# Nanobody edits against an antibiotic biosynthesis monooxygenase

The target is an antibiotic biosynthesis monooxygenase from Planctomycetota.

Target sequence: MKKKEAKNVITGFTHYTTKPGTGETFLFHCQAFMKQTRTESGCIHFELFQSHTCSTCFIIYHKWESAKVWEEHLNMKYTAEFINAINHIVDKVELIEASETPDTFV

Starting nanobody, numbered sequentially along the chain: QVQLVESVGGLVQPGDSLRLSCAASGPLFVLLNYAWFRQVPGKEREFVSHISVIGRTHYADSVEGRFTISRDSAKRTVYLQMNTLAPEDTAAYYCAAVVYAGSSIPSVEIYDSWGQGTLVTVSS

Structure prediction before any mutation:
Amino acid sequence: MKKKEAKNVITGFTHYTTKPGTGETFLFHCQAFMKQTRTESGCIHFELFQSHTCSTCFIIYHKWESAKVWEEHLNMKYTAEFINAINHIVDKVELIEASETPDTFV
Amino acid sequence: QVQLVESVGGLVQPGDSLRLSCAASGPLFVLLNYAWFRQVPGKEREFVSHISVIGRTHYADSVEGRFTISRDSAKRTVYLQMNTLAPEDTAAYYCAAVVYAGSSIPSVEIYDSWGQGTLVTVSS
């Protein structure tokens, strides 16, 4: 069922590539971070994916009711704690902002 | 930690424009917040501008409307476009970065990574 998209909804995909041998450490740091993030009232989605073919390649899919809510998430102490904890194991991070495409192309 | 390197500043005339750039190296570029500060000899560093991870900007009253902060993720670079420069804008300009964990954007002490600074002189 297609969801009605809110006008101010923000969708992002954050791609992490971590150093060899650090995939489990990254997952460890993600556990508390995801639990805390999912309790935020404006968080629509916050989901972690790990590549089947690259054990150190991850995507966090995140969706927020507004840019303001996303900024509030970025200002949480536990968000900073997560970023600081992964600093020494991450090789690359990319942030992609996107919108759902209309079903009119089906 | 992120490493920050500012572009060469310069000597300009009142009313001129100048764009500073800050090259950021390190894997966490897109997850950090960036700021520009400036310092006149004998004074403390003064907040100029800030840009958040999501592109929200803040400016000191003294520069609002004349200066624009921006970022380019592909080039891993933060910019300060300075328009309508005046002699009071003469200072060493510093790029700074922080993992945003607080509410005090203008406070020097929250920023944990700094560039070496670059001198901008506006002739009087």

All structures and binding effects described here come from computation, not from measurement.

## CDR2 and CDR3 along the helical face

With R56->K in place, the binder is predicted to match its parent, the starting design. Position 56 lies in CDR2, where arginine rests against E71 on a target helix, and lysine does the same. Both side chains are long, flexible and positive, so they are probably interchangeable beside this glutamate. The parent keeps R56.

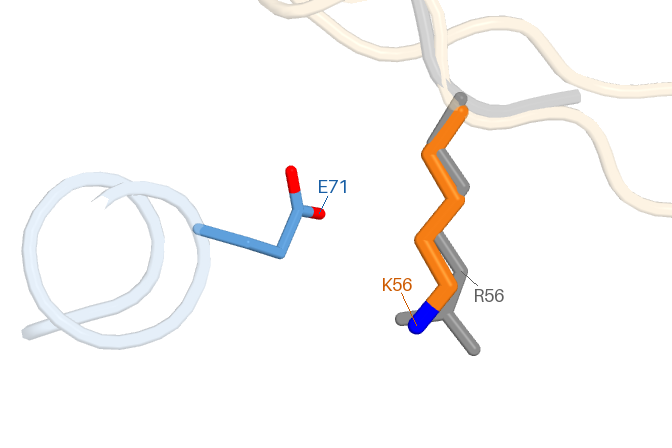
R56->K beside target E71, with the old side chain in gray, the new one in orange and the target in blue. Here and below, any dashes link polar atoms that lie close in one sampled model; the text counts only contacts that most of the models share.

The mutant carrying Y100->L in CDR3 is predicted to bind about as strongly as the parent. Tyrosine lies against target N75; leucine holds that contact and also reaches A80, while the backbone of binder G102 gains a hydrogen bond to N75. The aromatic ring thus seems dispensable, but the added contacts bring no clear benefit, and Y100 stays.

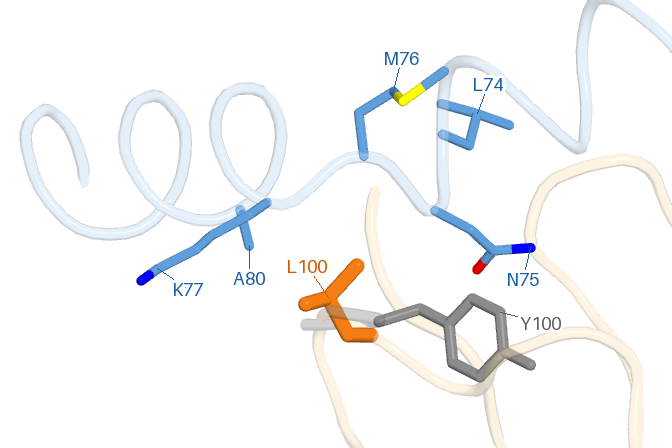
Y100->L among target L74, N75, M76, K77 and A80.

Once R56->F is made, the modelled interaction with the target is strengthened. Where arginine meets only E71, phenylalanine spreads across target A67, K68 and E71, and nearby binder I54 gains contact with target L74. A broad ring plausibly suits the methyl group of alanine and the hydrocarbon stems of lysine and glutamate, so even a charged patch can offer nonpolar packing. This mutant becomes the parent.

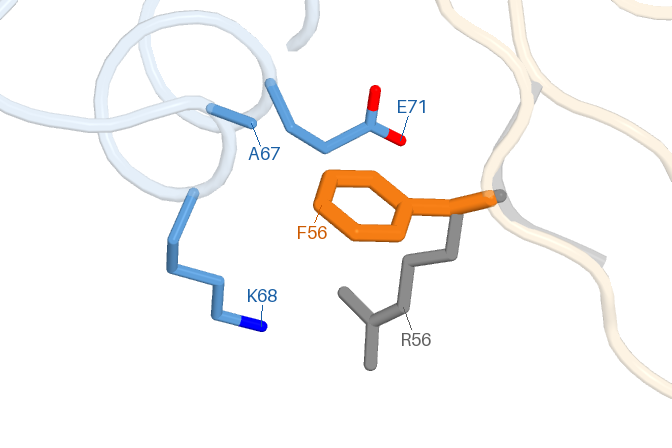
R56->F against target A67, K68 and E71.

F56->T in the binder is expected to lower affinity for the target. Threonine forms a hydrogen bond to target E71 but gives up the ring's packing along the helix, and binder I54 loses touch with target L74. The polar bond apparently cannot repay the surface that a short side chain leaves uncovered. The parent retains F56.

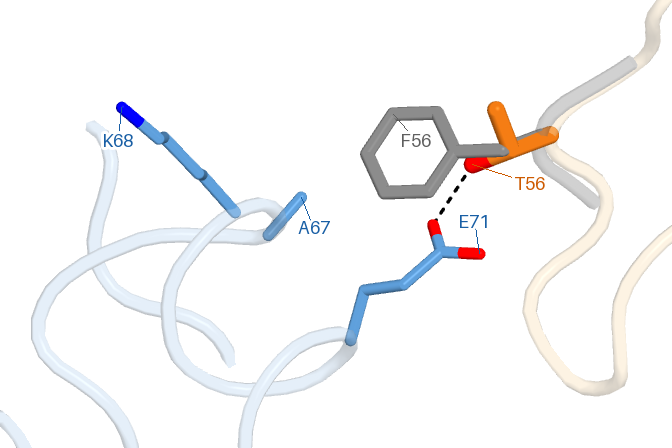
F56->T next to target A67, K68 and E71.

## The helix–sheet junction and the adjoining helices

Consider L31->N in CDR1, which sharply worsens predicted binding. Leucine sits where the target's sheet meets a helix, touching Y16 and V93 on the strands and I83 on the helix. Asparagine keeps only I83. Although similar in size, it brings a polar amide into largely hydrophobic surroundings, where it probably finds little to replace its hydrogen bonds with water. L31 is retained.

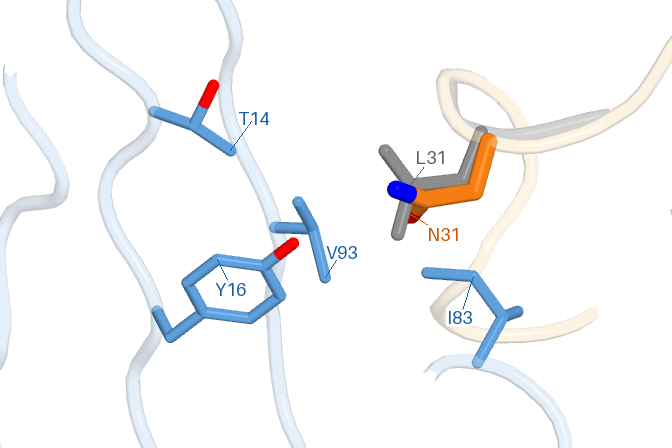
L31->N among target T14, Y16, I83 and V93.

For predicted binding to the target, L31->F is strongly detrimental. The parent's leucine nestles against target Y16, I83 and V93, whereas the mutant cannot be placed on the target with confidence, so its contacts are unknown. One reasonable inference is that a rigid ring is too bulky for this space, and that hydrophobic character alone is insufficient. The edit is discarded.

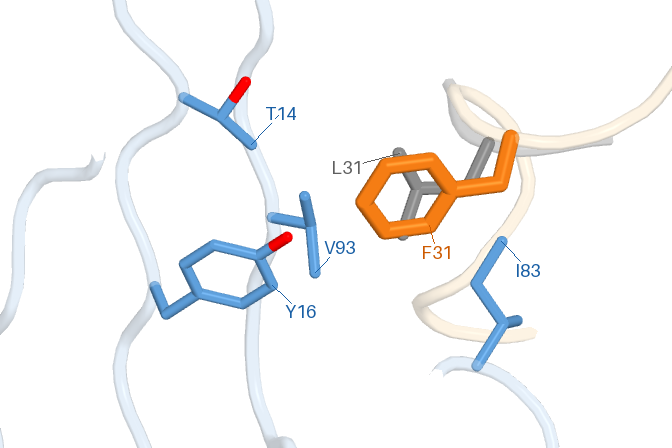
L31->F with target T14, Y16, I83 and V93.

With S52->R in CDR2, the binder is predicted to fall far short of the parent. Serine makes a hydrogen bond to target E71. Arginine packs against that glutamate, forms a salt bridge with it and hydrogen-bonds to target N75, all of which looks attractive locally. In CDR1, however, L28 loses target V90 and L31 loses target Y16. Accommodating the long side chain may shift the whole binder, though the contacts alone do not establish why the penalty is so large. S52 stays.

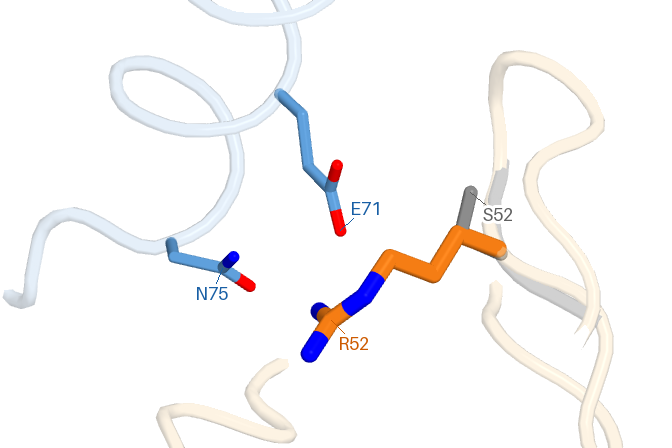
S52->R near target E71 and N75.

The mutant with V99->L in CDR3 is predicted to bind more weakly than the parent. Valine and leucine both lie against A80 and I83 on a target helix, so the contacts do not explain the decline. The compact valine may fit this surface better, or its branching near the backbone may help shape the loop. The parent keeps V99.

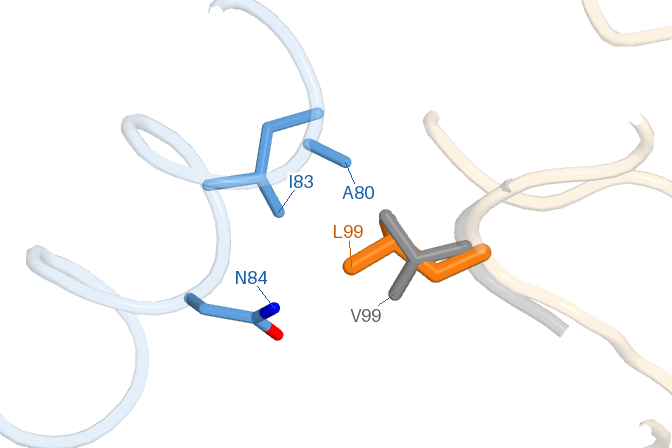
V99->L beside target A80, I83 and N84.

## CDR1 at the edge of the sheet

Once L31->G is made, the predicted interaction is severely undermined. Glycine removes the side chain that touches target Y16, I83 and V93, and no reliable bound arrangement emerges. An unfilled hydrophobic site and a more flexible CDR1 could both contribute. Together with the asparagine and phenylalanine mutants, this suggests that L31 is an anchor sensitive to both size and polarity, and it remains in place.

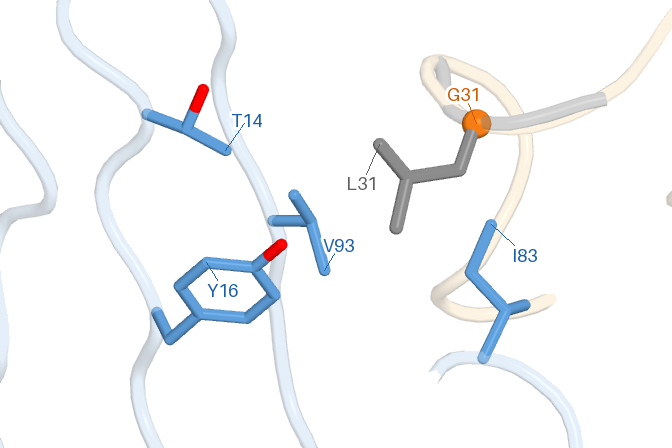
L31->G, laid onto the parent's pose, with target T14, Y16, I83 and V93.

P27->I in the binder is expected to reduce affinity. Proline, in CDR1, packs against target V90 and D91, and its backbone hydrogen-bonds to that of V93 on a target strand. Isoleucine keeps the packing and extends it to K92, but the backbone bond disappears and binder L28 loses target V90. The proline ring probably holds the loop in a shape that pairs with the strand, which extra side-chain contact cannot replace. P27 is retained.

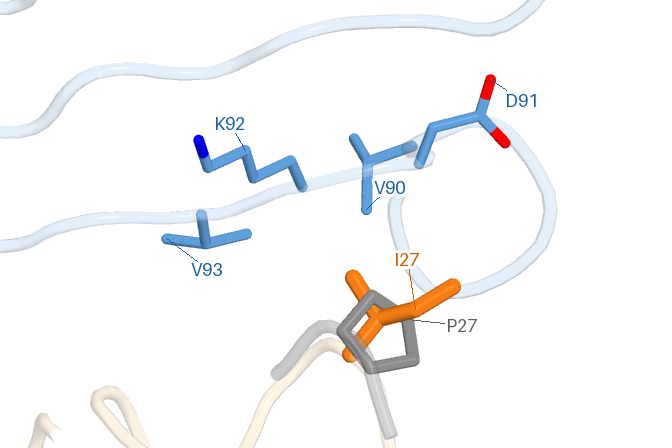
P27->I along target V90, D91, K92 and V93.

Consider next L28->I, also in CDR1, which tends to improve binding in the predictions. Leucine touches target N87, at the end of a helix, and V90 in the loop beyond it. Isoleucine touches only N87, and binder L31 also loses target Y16. These losses do not account for a gain; branching closer to the backbone may favor a better loop conformation. The result also shows that the V90 and Y16 contacts are expendable, so their loss alone is unlikely to explain the earlier declines. This mutant becomes the parent.

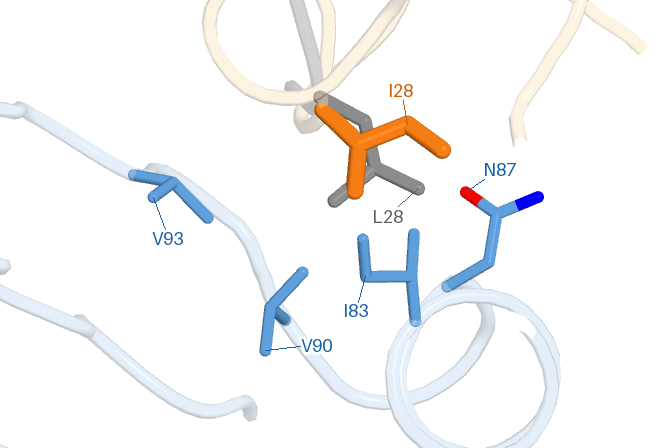
L28->I near target I83, N87, V90 and V93.

For binding to the target, L31->I is predicted to be detrimental. In the present parent, leucine contacts target I83 and V93, and isoleucine contacts the same residues, leaving no visible cause for the decline. The penalty is milder than with asparagine, phenylalanine or glycine, consistent with a site that prefers an aliphatic group of this size yet distinguishes where it branches. L31 stays.

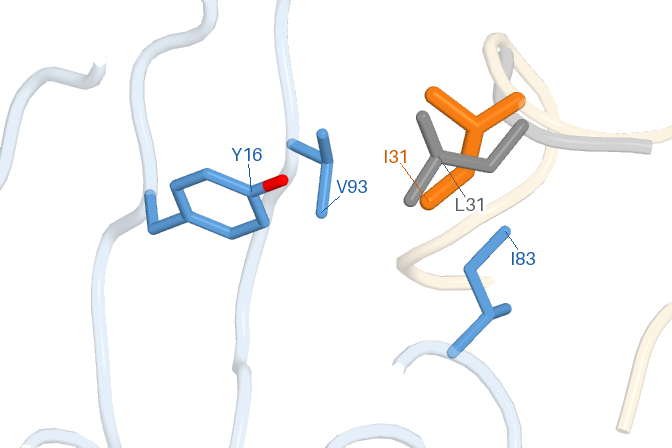
L31->I against target Y16, I83 and V93.

## The turn around N75 and the flanks of the sheet

With Y100->R in place, the binder is predicted to outperform the parent. Tyrosine in this parent lies against target N75, M76 and A80, where a short loop links two helices. Arginine trades M76 for K77 and donates a hydrogen bond to the backbone of N75, while binder G102 gains its own backbone hydrogen bond to N75. The G102 bond also appeared with leucine at position 100, without a clear benefit. The likelier source of the gain is therefore arginine itself, whose long stem can pack while its tip reaches a backbone carbonyl. This mutant becomes the parent.

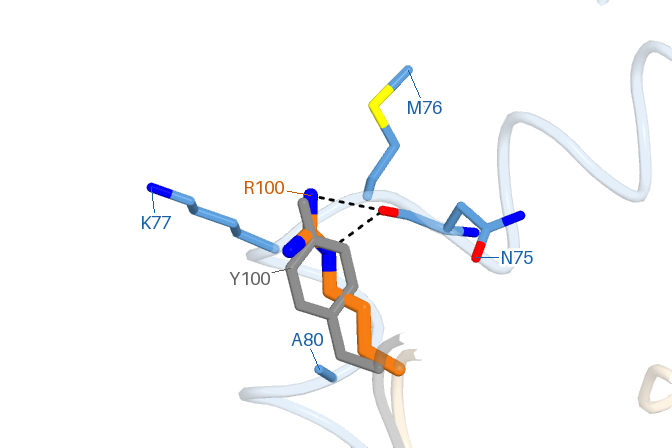
Y100->R among target N75, M76, K77 and A80.

The mutant bearing V30->A in CDR1 is predicted to bind about as well as the parent. Valine rests on V93 and E94 of the target strand, and alanine retains only E94. Since trimming the side chain costs so little, its bulk probably contributes much less than that of the neighboring binder L31. With no clear gain, V30 is kept.

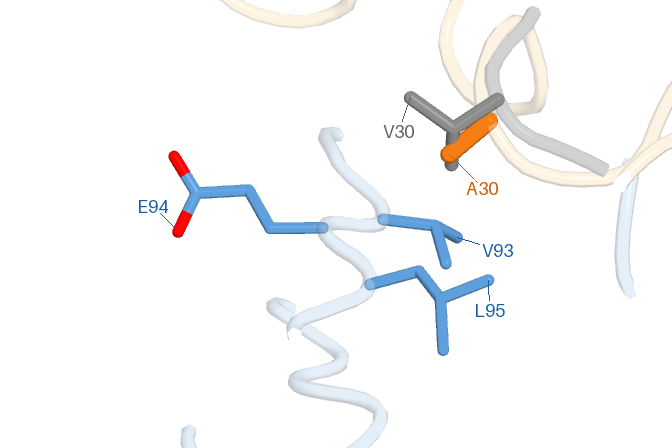
V30->A beside target V93, E94 and L95.

Once I54->V is made in CDR2, the modelled interaction is essentially preserved. Isoleucine packs against A67, W70, E71 and L74 along the target helix. The shorter valine lets go of L74 but holds the rest, and binder V30 picks up target L95. A branched hydrophobic group against the patch around W70 appears sufficient, with some latitude in length. The parent retains I54.

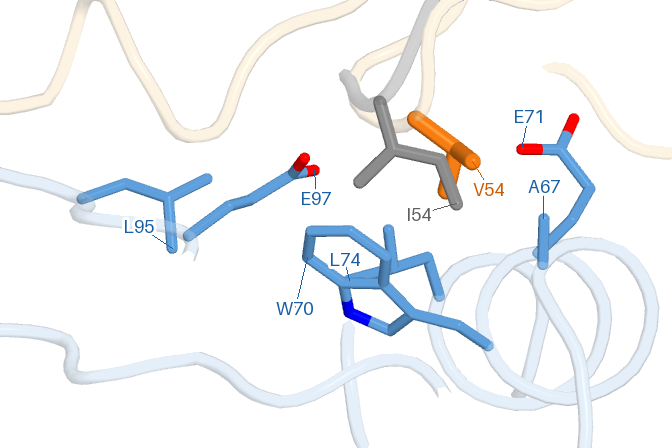
I54->V with target A67, W70, E71, L74, L95 and E97.

R100->E in the binder is expected to weaken binding. Glutamate still touches target N75 and A80, but it loses both the contact with K77 and the hydrogen bond to the N75 backbone. A nearby lysine might seem to invite a negative charge, yet no salt bridge forms. A carboxylate cannot donate a hydrogen bond to a carbonyl, which supports the inference that arginine's reach and donor groups are what matter here. R100 stays.

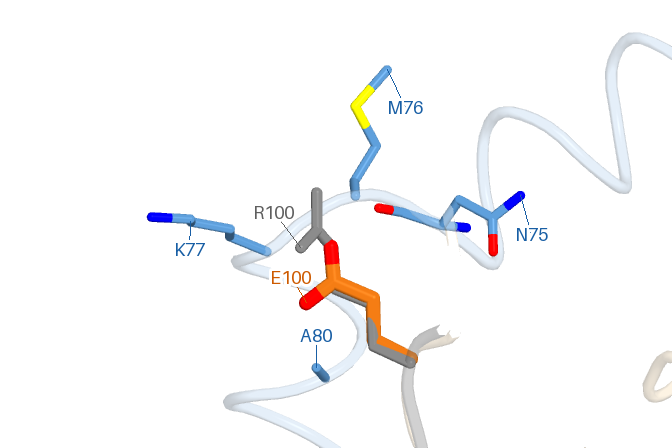
R100->E among target N75, M76, K77 and A80.

Finally, consider I54->R, which tends to worsen predicted binding. Arginine keeps isoleucine's contacts with target A67, W70 and L74, loses E71 and forms a salt bridge with E97 on the target strand. Elsewhere, binder V30 gains target L95, while binder G102 loses its hydrogen bond to target N75. The salt bridge probably fails to offset placing a long, charged group on a patch that suits isoleucine and valine, and the disturbance in CDR3 may add to the cost. The edit is not kept.

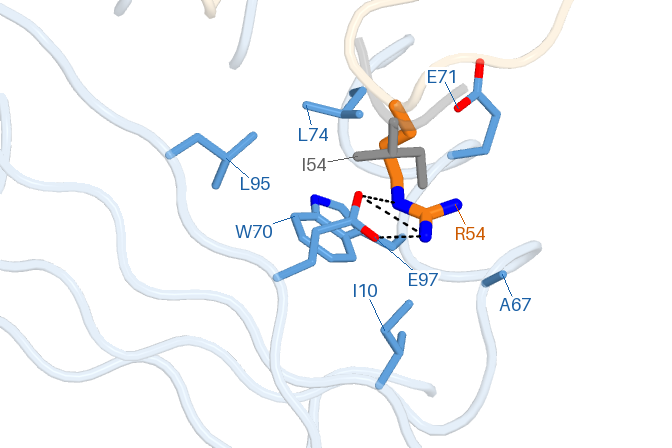
I54->R with target A67, W70, E71, L74 and E97 and their neighbors.

## The interface as a whole

The best design carries R56->F, L28->I and Y100->R. It is predicted to bind far better than the starting nanobody, and its interface is modelled with confidence.

Final sequence: QVQLVESVGGLVQPGDSLRLSCAASGPIFVLLNYAWFRQVPGKEREFVSHISVIGFTHYADSVEGRFTISRDSAKRTVYLQMNTLAPEDTAAYYCAAVVRAGSSIPSVEIYDSWGQGTLVTVSS

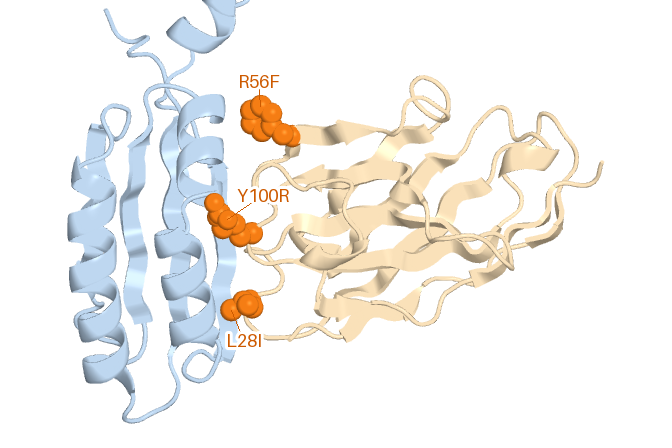
The final complex, with the target in pale blue, the binder in pale orange and the side chains that differ from the start as orange spheres.

In CDR1, the predictions favor leucine at position 31, against target I83 and V93; smaller, polar, aromatic and differently branched replacements all fare worse. They also favor proline at 27, with its backbone bond to the target strand, and isoleucine at 28 beside target N87. Position 30 tolerates either valine or alanine.

In CDR2, they favor a small hydrogen-bonding serine at 52 facing target E71, isoleucine or valine at 54 against target W70, and a phenylalanine ring at 56 over target A67 and E71. In CDR3, they favor compact valine at 99 against target A80 and I83, and arginine at 100, where it can donate a hydrogen bond to the backbone of target N75.

The predictions argue against shrinking position 56 to a short polar residue, placing an acid at 100, or introducing arginine at 52 or 54 for the sake of a salt bridge. On this target, they reward closely fitted nonpolar side chains and well-placed hydrogen bonds to the backbone more than added charge pairs or a greater number of contacts.